Swapping residues in a nanobody against a PRD domain-containing protein

The starting design was a nanobody of 118 residues that had no well-defined position on its target, a PRD domain-containing protein. All structures and binding outcomes described here were computed, not measured.

Target sequence: MDLKETLYFRVSILEDNQVISQKVAAYTRQMIDMVLEQKPDVLQDRAEMFFTHLAMAGKRAEEGTEENPMDAAIFEAVKLEPVFEDAVKLRDEMLLYTDIQFPETERDFLSVHLCNLLSR

Starting nanobody: EVQLQESGGGLVQAGGSLRLSCAASGSIFGAILMGWYRQAPGKQREVVAVIFGGGRPIYVDSVKGRFTISRDNAKNTVYLQMNSLKPEDTAVYYCNVQIDGGEITQEWGKGTLVTVSS

This is the structural model for those sequences.
Amino acid sequence: MDLKETLYFRVSILEDNQVISQKVAAYTRQMIDMVLEQKPDVLQDRAEMFFTHLAMAGKRAEEGTEENPMDAAIFEAVKLEPVFEDAVKLRDEMLLYTDIQFPETERDFLSVHLCNLLSR
Amino acid sequence: EVQLQESGGGLVQAGGSLRLSCAASGSIFGAILMGWYRQAPGKQREVVAVIFGGGRPIYVDSVKGRFTISRDNAKNTVYLQMNSLKPEDTAVYYCNVQIDGGEITQEWGKGTLVTVSS
Repeated sequence: MDLKETLYFRVSILEDNQVISQKVAAYTRQMIDMVLEQKPDVLQDRAEMFFTHLAMAGKRAEEGTEENPMDAAIFEAVKLEPVFEDAVKLRDEMLLYTDIQFPETERDFLSVHLCNLLSR
Repeated sequence: EVQLQESGGGLVQAGGSLRLSCAASGSIFGAILMGWYRQAPGKQREVVAVIFGGGRPIYVDSVKGRFTISRDNAKNTVYLQMNSLKPEDTAVYYCNVQIDGGEITQEWGKGTLVTVSS
């Protein structure tokens, strides 16, 4: 099973078990397509972690709940990573494809996960 | 549920070295962040060093070049090598893991005291 098929299967498990809504599942699949087109060489375990996080963040945004904020000193250190600017650009592009309102805490976690995804 | 236990703290003279260990009692599969925090007397707990799952270590400026964080996944253990210790490094050092199991949760160790005398 290739990477896209694996990621789609994982999203389908979450959707079929009603963990995420149909709207969140569709958005997550669309983002799998977009991200893998731009970054076809991402590591599978990193991509699985990122897209699971994206789906769960979407679920939390729809429910009106959010994660505890990331420690500010950790986030300031993450901003110094070489890939941070690219991670924020990709995050912001991803957010243009949905009207789901991700709160600041979720946007910050997305950028951290994208730094992990884009790093080798 | 994961329990964390730190070890390796103690009294050391300025310029000395210590190596802290953090052993996890269960699987840390799914950990997205692992790291070390410290709390000096009268101060708030602050981050010292963290590792993303498979990412690079990240350090705060005050310890860069002196401290090294590493992990041994086979032993479910995280280490903090502390070199060129200064009196301002005196603190209780805590291990922390953040696990994404659908919700992000944090687990903390009980802490290990590091005292650096001049």

Numbering runs sequentially along each chain and follows no antibody scheme. CDR1, CDR2 and CDR3 are the nanobody's binding loops. Each mutant was made from, and compared with, the best design so far, called the parent.

The first mutant combined Phe52Ser, Gly54Ser and Arg56Ser in CDR2 and was predicted to weaken binding. Neither it nor the parent could be placed reliably on the target, so no contacts explained the difference. The starting design was kept.

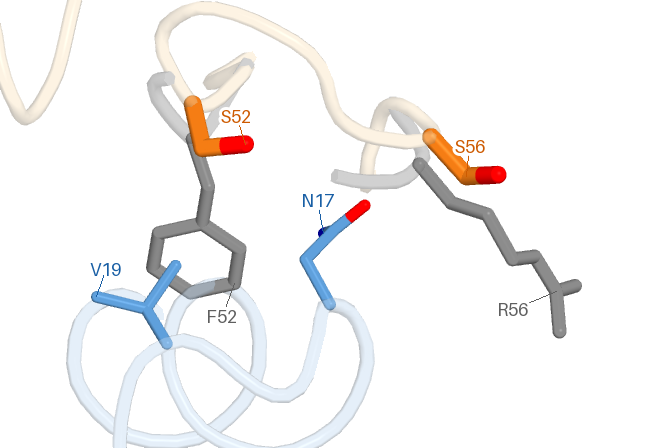
Phe52Ser and Arg56Ser, with the old binder laid onto the new pose, old side chains in gray, new ones in orange, and target Asn17 and Val19 in blue. Here and below, any dashes link polar atoms that lie close in one sampled model; the description keeps to bonds found in a majority of the models.

Together, Ile32Trp, Phe52Leu and Glu103Arg were predicted to stabilize the complex greatly. A defined interface appeared, with Trp32 in CDR1 resting against target Phe109, Val112 and His113 and hydrogen bonding to that histidine. Leu52 also met target Val112. In CDR3, Arg103 formed a salt bridge with target Glu67 and a hydrogen bond to the backbone of target Glu66, despite the like charge of target Arg60 nearby. A broad ring on a largely nonpolar helix face and a positive charge beside glutamates probably both helped. This mutant became the parent.

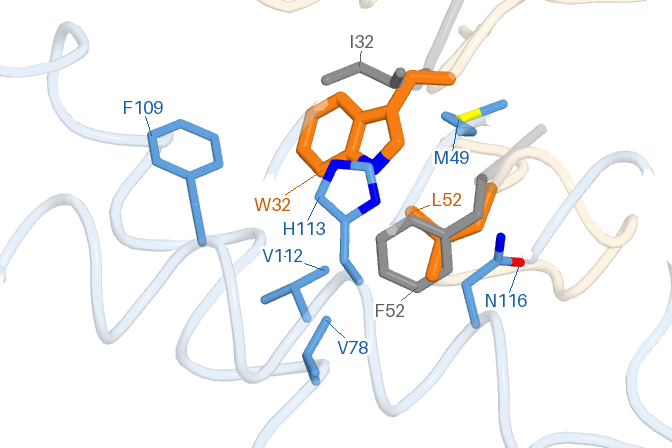
Ile32Trp and Phe52Leu with target Phe109, Val112 and His113.

A mutant carrying Arg56Asp, Asp100Asn and Arg103Met was predicted to weaken binding severely and lost its defined placement. In the parent, Arg56 had paired with target Glu81 and hydrogen bonded to target Ser119, while Asp100 in CDR3 had hydrogen bonded to target His53 and His113. Removing both arginines' salt bridges and putting an acid near target Glu81 plausibly spoiled the charge match.

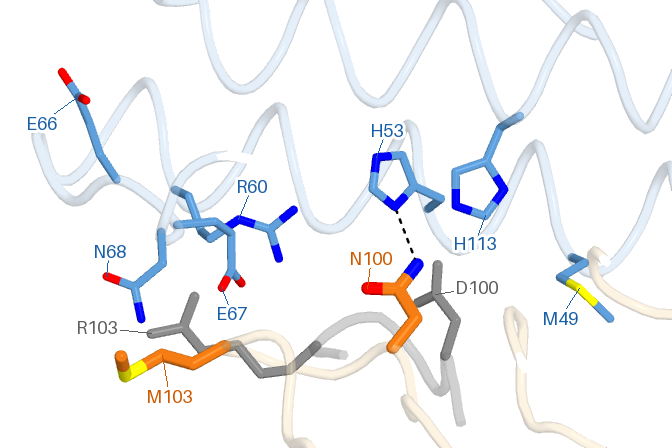
Arg103Met and Asp100Asn with target His53, Glu67 and His113.

Pairing Ile58Pro with Arg103Ile was predicted to destabilize the complex strongly. Pro58 in CDR2 gave up light contacts along the target from Ile74 to Glu81, and Ile103 only brushed target Arg60 and Glu67, with no charge for a salt bridge. The binder shifted. Its Tyr59 reached target Glu81, but its Val47 and Val50 left target Ile74, and its Gly54 lost a backbone hydrogen bond to target Asn116.

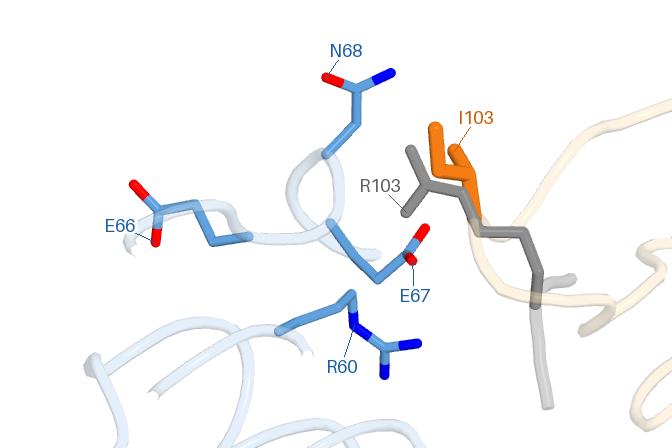
Arg103Ile with target Arg60, Glu66 and Glu67.

On its own, the CDR2 swap Pro57Thr was predicted to weaken binding. Neither residue made lasting contact with the target, so the interface offered no explanation. Proline restricts the backbone and may have helped hold its neighbors in place.

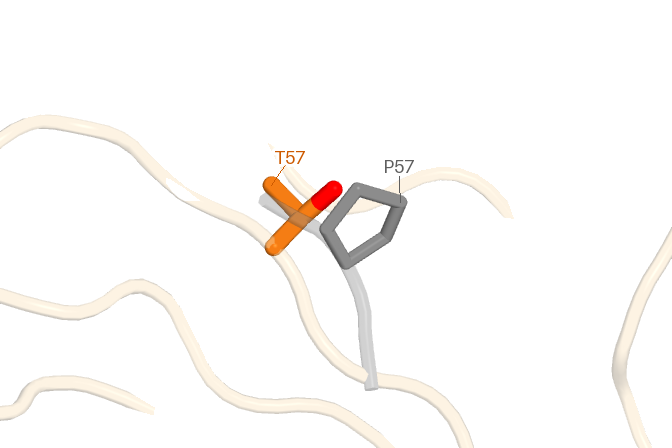
Pro57Thr, with no target residue close enough to be drawn.

For Trp32Gln, Ile58Tyr and Ile104Thr, the prediction was a much less stable complex, with no reliable arrangement. Glutamine lacks the broad surface that Trp32 had laid against the target helix. Threonine is smaller and more polar than Ile104 in CDR3, which had leaned on target Glu67 and Phe109. Lost packing around that phenylalanine was a likely cause, although Tyr58 could also have contributed.

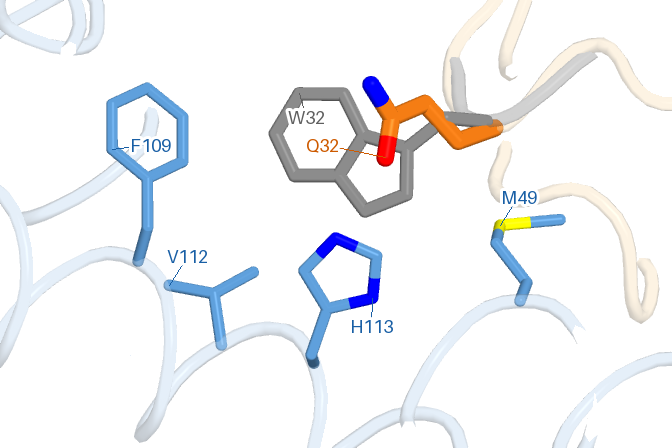
Trp32Gln, laid onto the earlier design's pose, with target Phe109, Val112 and His113.

Gly30Lys with Ile104Phe was predicted to weaken binding sharply, and the binder again had no settled position. Gly30 in CDR1 had only grazed target Met49, whereas Ile104 had supplied both packing and a backbone hydrogen bond to target Glu67. A rigid ring may have fitted poorly there, but its effect could not be separated from the lysine's.

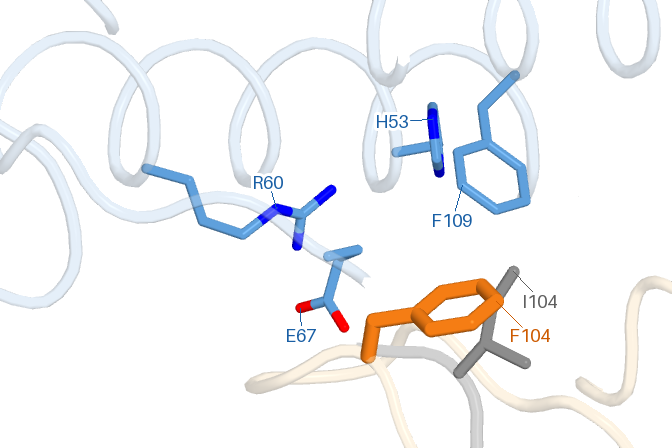
Ile104Phe with target His53, Arg60, Glu67 and Phe109.

The combination of Gly53Arg, Gly102Ser and Arg103Thr was predicted to destabilize the complex greatly, leaving its geometry uncertain. Threonine could not keep the salt bridge to target Glu67. The other swaps added side chains where room may have been scarce: Gly53 in CDR2 had lain beside target Asn116, and the backbone of Gly102 in CDR3 had hydrogen bonded to target Arg60.

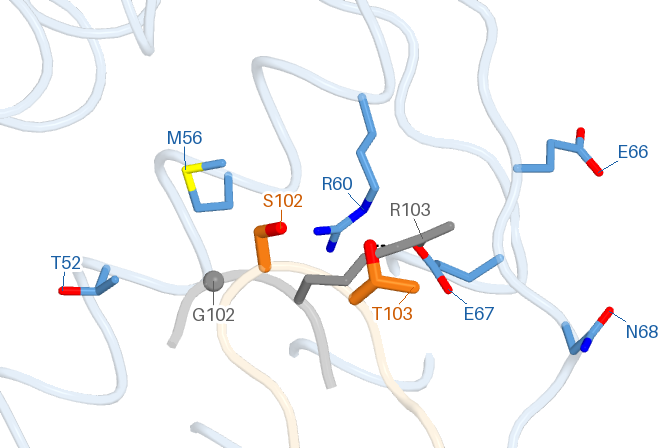
Gly102Ser and Arg103Thr with target Met56, Arg60 and Glu67.

Gly53Gln alone was predicted to weaken binding. The glutamine settled against target Met49 and binder Leu52 gained contact with target Asn116, but the backbone hydrogen bond from binder Gly54 to that asparagine disappeared. The added packing apparently did not repay the disturbance to the loop.

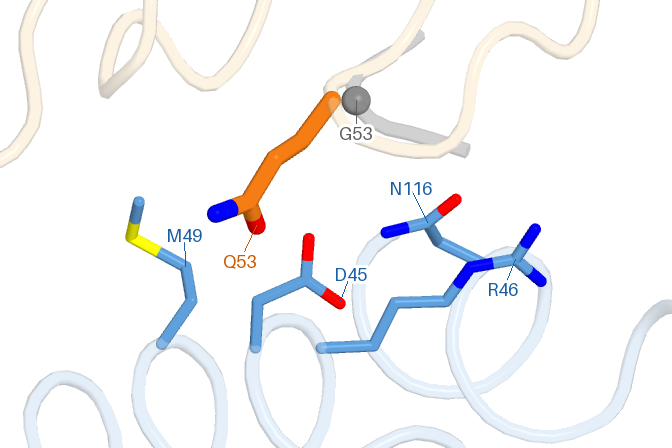
Gly53Gln with target Met49 and Asn116.

With Gly30Asn, Trp32Phe and Gly102Pro, the complex was predicted to be less stable. Phe32 still met target Phe109 and His113 but lost the packing on target Val112, and without tryptophan's ring NH it could not form the hydrogen bond. Pro102 lost the backbone bond to target Arg60, and Asn30 found no lasting partner.

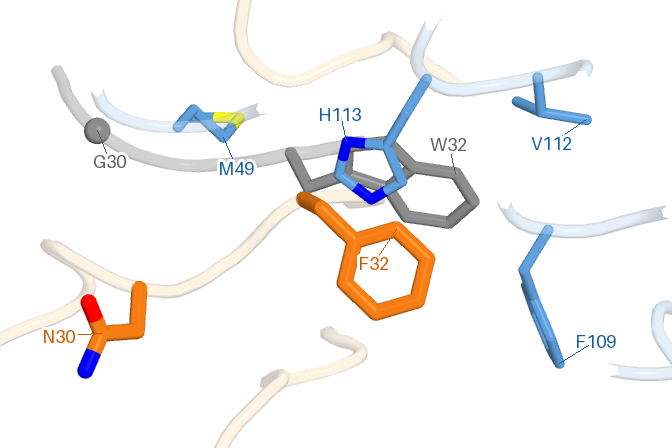
Trp32Phe and Gly30Asn with target Met49, Phe109, Val112 and His113.

Asp100Ser, Gly102Val and Ile104Arg, all in CDR3, were predicted to weaken binding greatly. Arg104 kept the packing on target Glu67 and Phe109 and formed a salt bridge to the glutamate, but brought another positive charge near target Arg60. The parent's hydrogen bonds from positions 100, 102 and 104 were gone, which probably outweighed the new ion pair.

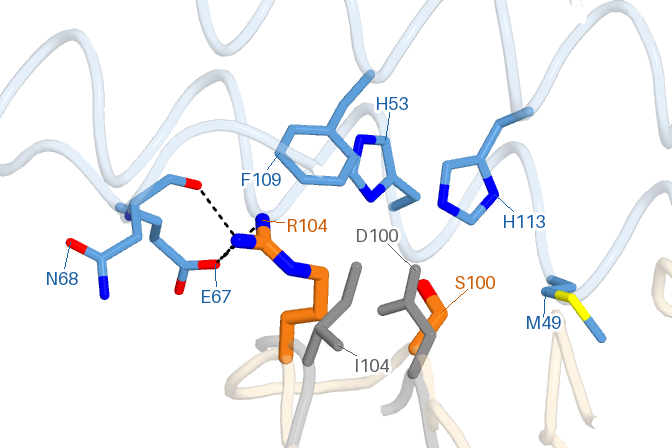
Ile104Arg and Asp100Ser with target His53, Glu67, Phe109 and His113.

Trp32Phe, this time with Gly102Asp, was predicted to destabilize the complex. Asp102 exchanged the backbone bond to target Arg60 for a salt bridge with target Lys59, while Phe32 again lacked the packing on target Val112 and the hydrogen bond to target His113. Both phenylalanine mutants suggested that a smaller ring did only part of tryptophan's job, though neither isolated the swap.

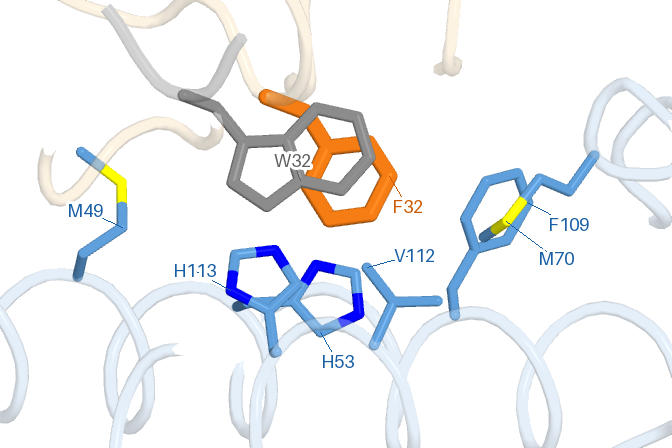
Trp32Phe with target Phe109, Val112 and His113.

The single swap Gly30Asp was predicted to strengthen binding. Aspartate made only glancing contact with target Met49, just as glycine had, so the contacts did not account for the gain. Reduced flexibility in CDR1 or longer-range electrostatics may have played a part. This mutant became the parent, adding Asp30 to Trp32, Leu52 and Arg103.

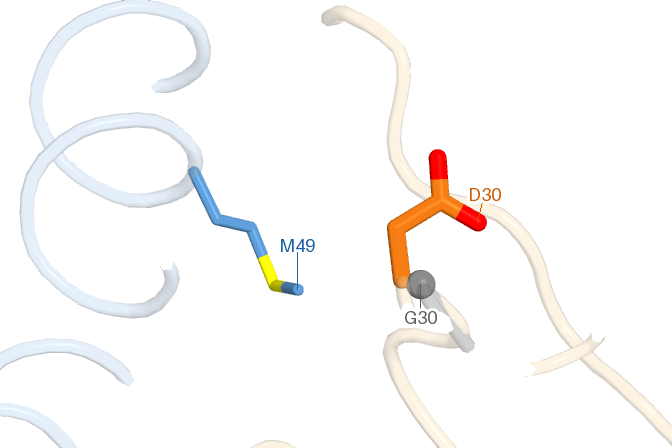
Gly30Asp with target Met49.

The adjacent swaps Leu52Pro and Gly53Pro were predicted to destabilize the complex severely, and no dependable placement remained. In the new parent, Leu52 had lightly touched target Val78, Val112 and Asn116, and Gly53 had skimmed the same asparagine. With so little direct contact at stake, the likelier problem was that consecutive prolines distorted CDR2.

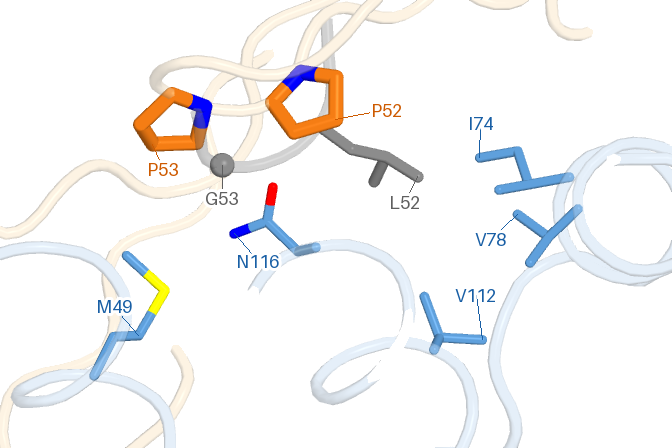
Leu52Pro and Gly53Pro, laid onto the earlier design's pose, with target Val78, Val112 and Asn116.

For Arg56Lys with Asp100Arg, predicted binding was far weaker and the binder's position unresolved. Lysine preserved the charge with which Arg56 had engaged target Glu81. The more drastic change, and so the likelier cause, was a long positive side chain in place of the short acid bonded to target His53 and His113.

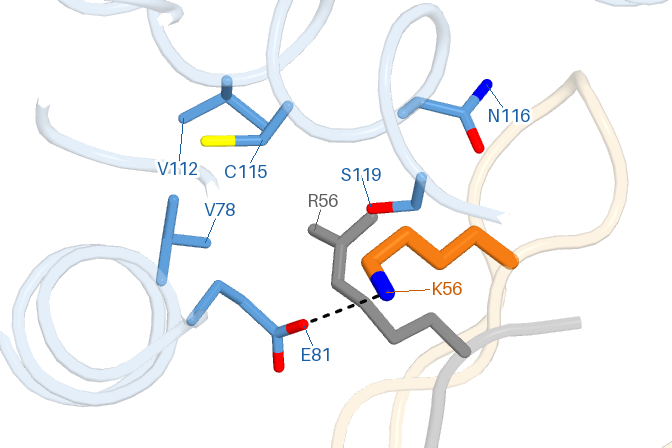
Arg56Lys with target Glu81, Cys115 and Ser119.

Phe29Leu and Asp100Ser together were predicted to weaken binding greatly. Phe29 in CDR1 had rested on target Asp45, whereas leucine merely grazed target Met49. Ser100 kept a hydrogen bond to target His53 but not to target His113. Binder Arg103 also lost its salt bridge to target Glu67, suggesting that the disturbance spread along CDR3.

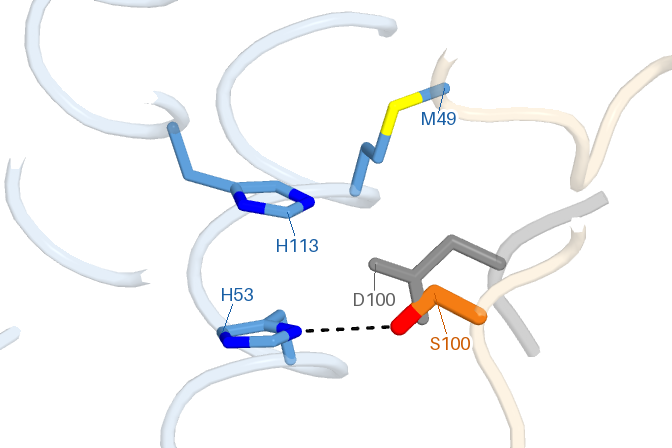
Asp100Ser with target Met49, His53 and His113.

A mutant with Phe29Ser, Asp100Glu and Arg103Lys was predicted to destabilize the complex strongly, although both CDR3 swaps conserved charge. The longer Glu100 still bonded to target His53 and reached target Arg60 for a salt bridge, but let go of target His113. Lys103 scarcely reached target Glu67, Ser29 lost target Asp45, and binder Gly102 lost its backbone bond. Side-chain length and shape seemed to matter as well as charge.

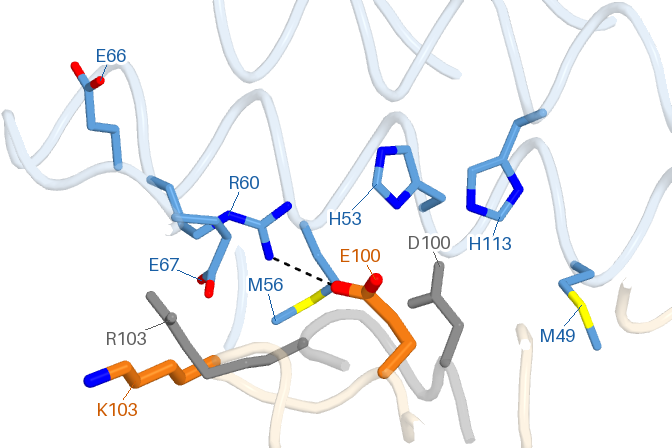
Asp100Glu and Arg103Lys with target His53, Arg60, Glu67 and His113.

Arg56Ile with Pro57Thr was predicted to strengthen binding, and both swaps were kept. Ile56 gave up the salt bridge to target Glu81 but lay against that residue and target Cys115, while Thr57 lightly touched the glutamate. Binder Ile58 gained packing on target Ala77, and binder Asp100 on target His113, although binder Gly54 lost a backbone bond to target Arg46. Closer packing apparently compensated for the lost polar contacts. Since Pro57Thr alone had been unfavorable in an earlier parent, the gain probably came from Ile56 or from the pairing.

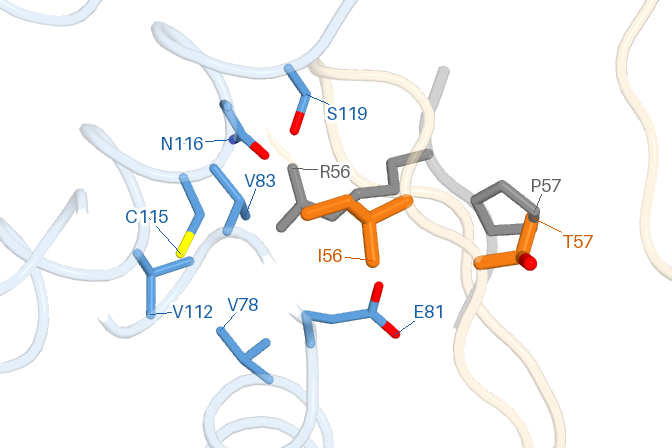
Arg56Ile and Pro57Thr with target Val78, Glu81 and Cys115.

That mutant was the best design overall. It carried Gly30Asp, Ile32Trp, Phe52Leu, Arg56Ile, Pro57Thr and Glu103Arg, and was predicted to bind far more strongly than the start, through a well-defined interface.

Final nanobody: EVQLQESGGGLVQAGGSLRLSCAASGSIFDAWLMGWYRQAPGKQREVVAVILGGGITIYVDSVKGRFTISRDNAKNTVYLQMNSLKPEDTAVYYCNVQIDGGRITQEWGKGTLVTVSS

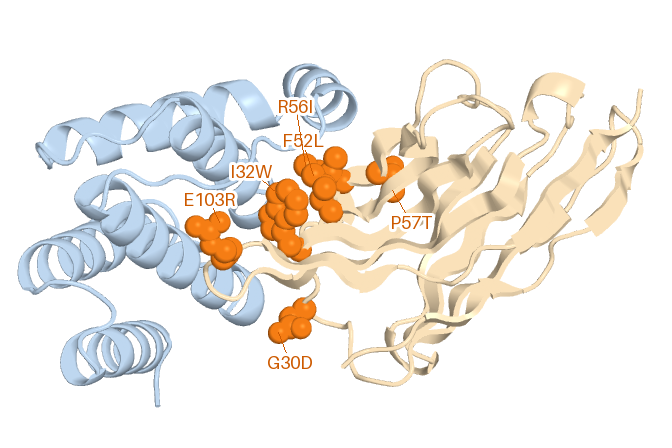
The whole final complex, with the target pale blue, the binder pale orange and side chains that differ from the start as orange spheres.

Against this target, the predictions favored a binder built around Trp32, a large ring that could cover target Met49, Phe109 and Val112 and hydrogen bond to target His113, and Asp100, a short acid bridging target His53 and His113. Further along CDR3, they favored glycine at 102 for its backbone bond to target Arg60, arginine at 103 for target Glu67, and isoleucine at 104 against target Phe109. Nonpolar side chains completed the interface, with framework Val47 and CDR2 Val50 on target Ile74, Ile58 on target Ala77, and Ile56 on target Glu81 and Cys115. Aspartate was preferred to glycine at binder position 30 for reasons that remained unclear.

The predictions disfavored mutants that shrank Trp32, replaced Asp100, Arg103 or Ile104, added side chains at Gly53 or Gly102, or introduced prolines into the contacting loops, although most of these swaps were tested only in combination. A new salt bridge was not enough to improve predicted binding when existing hydrogen bonds were lost in CDR3.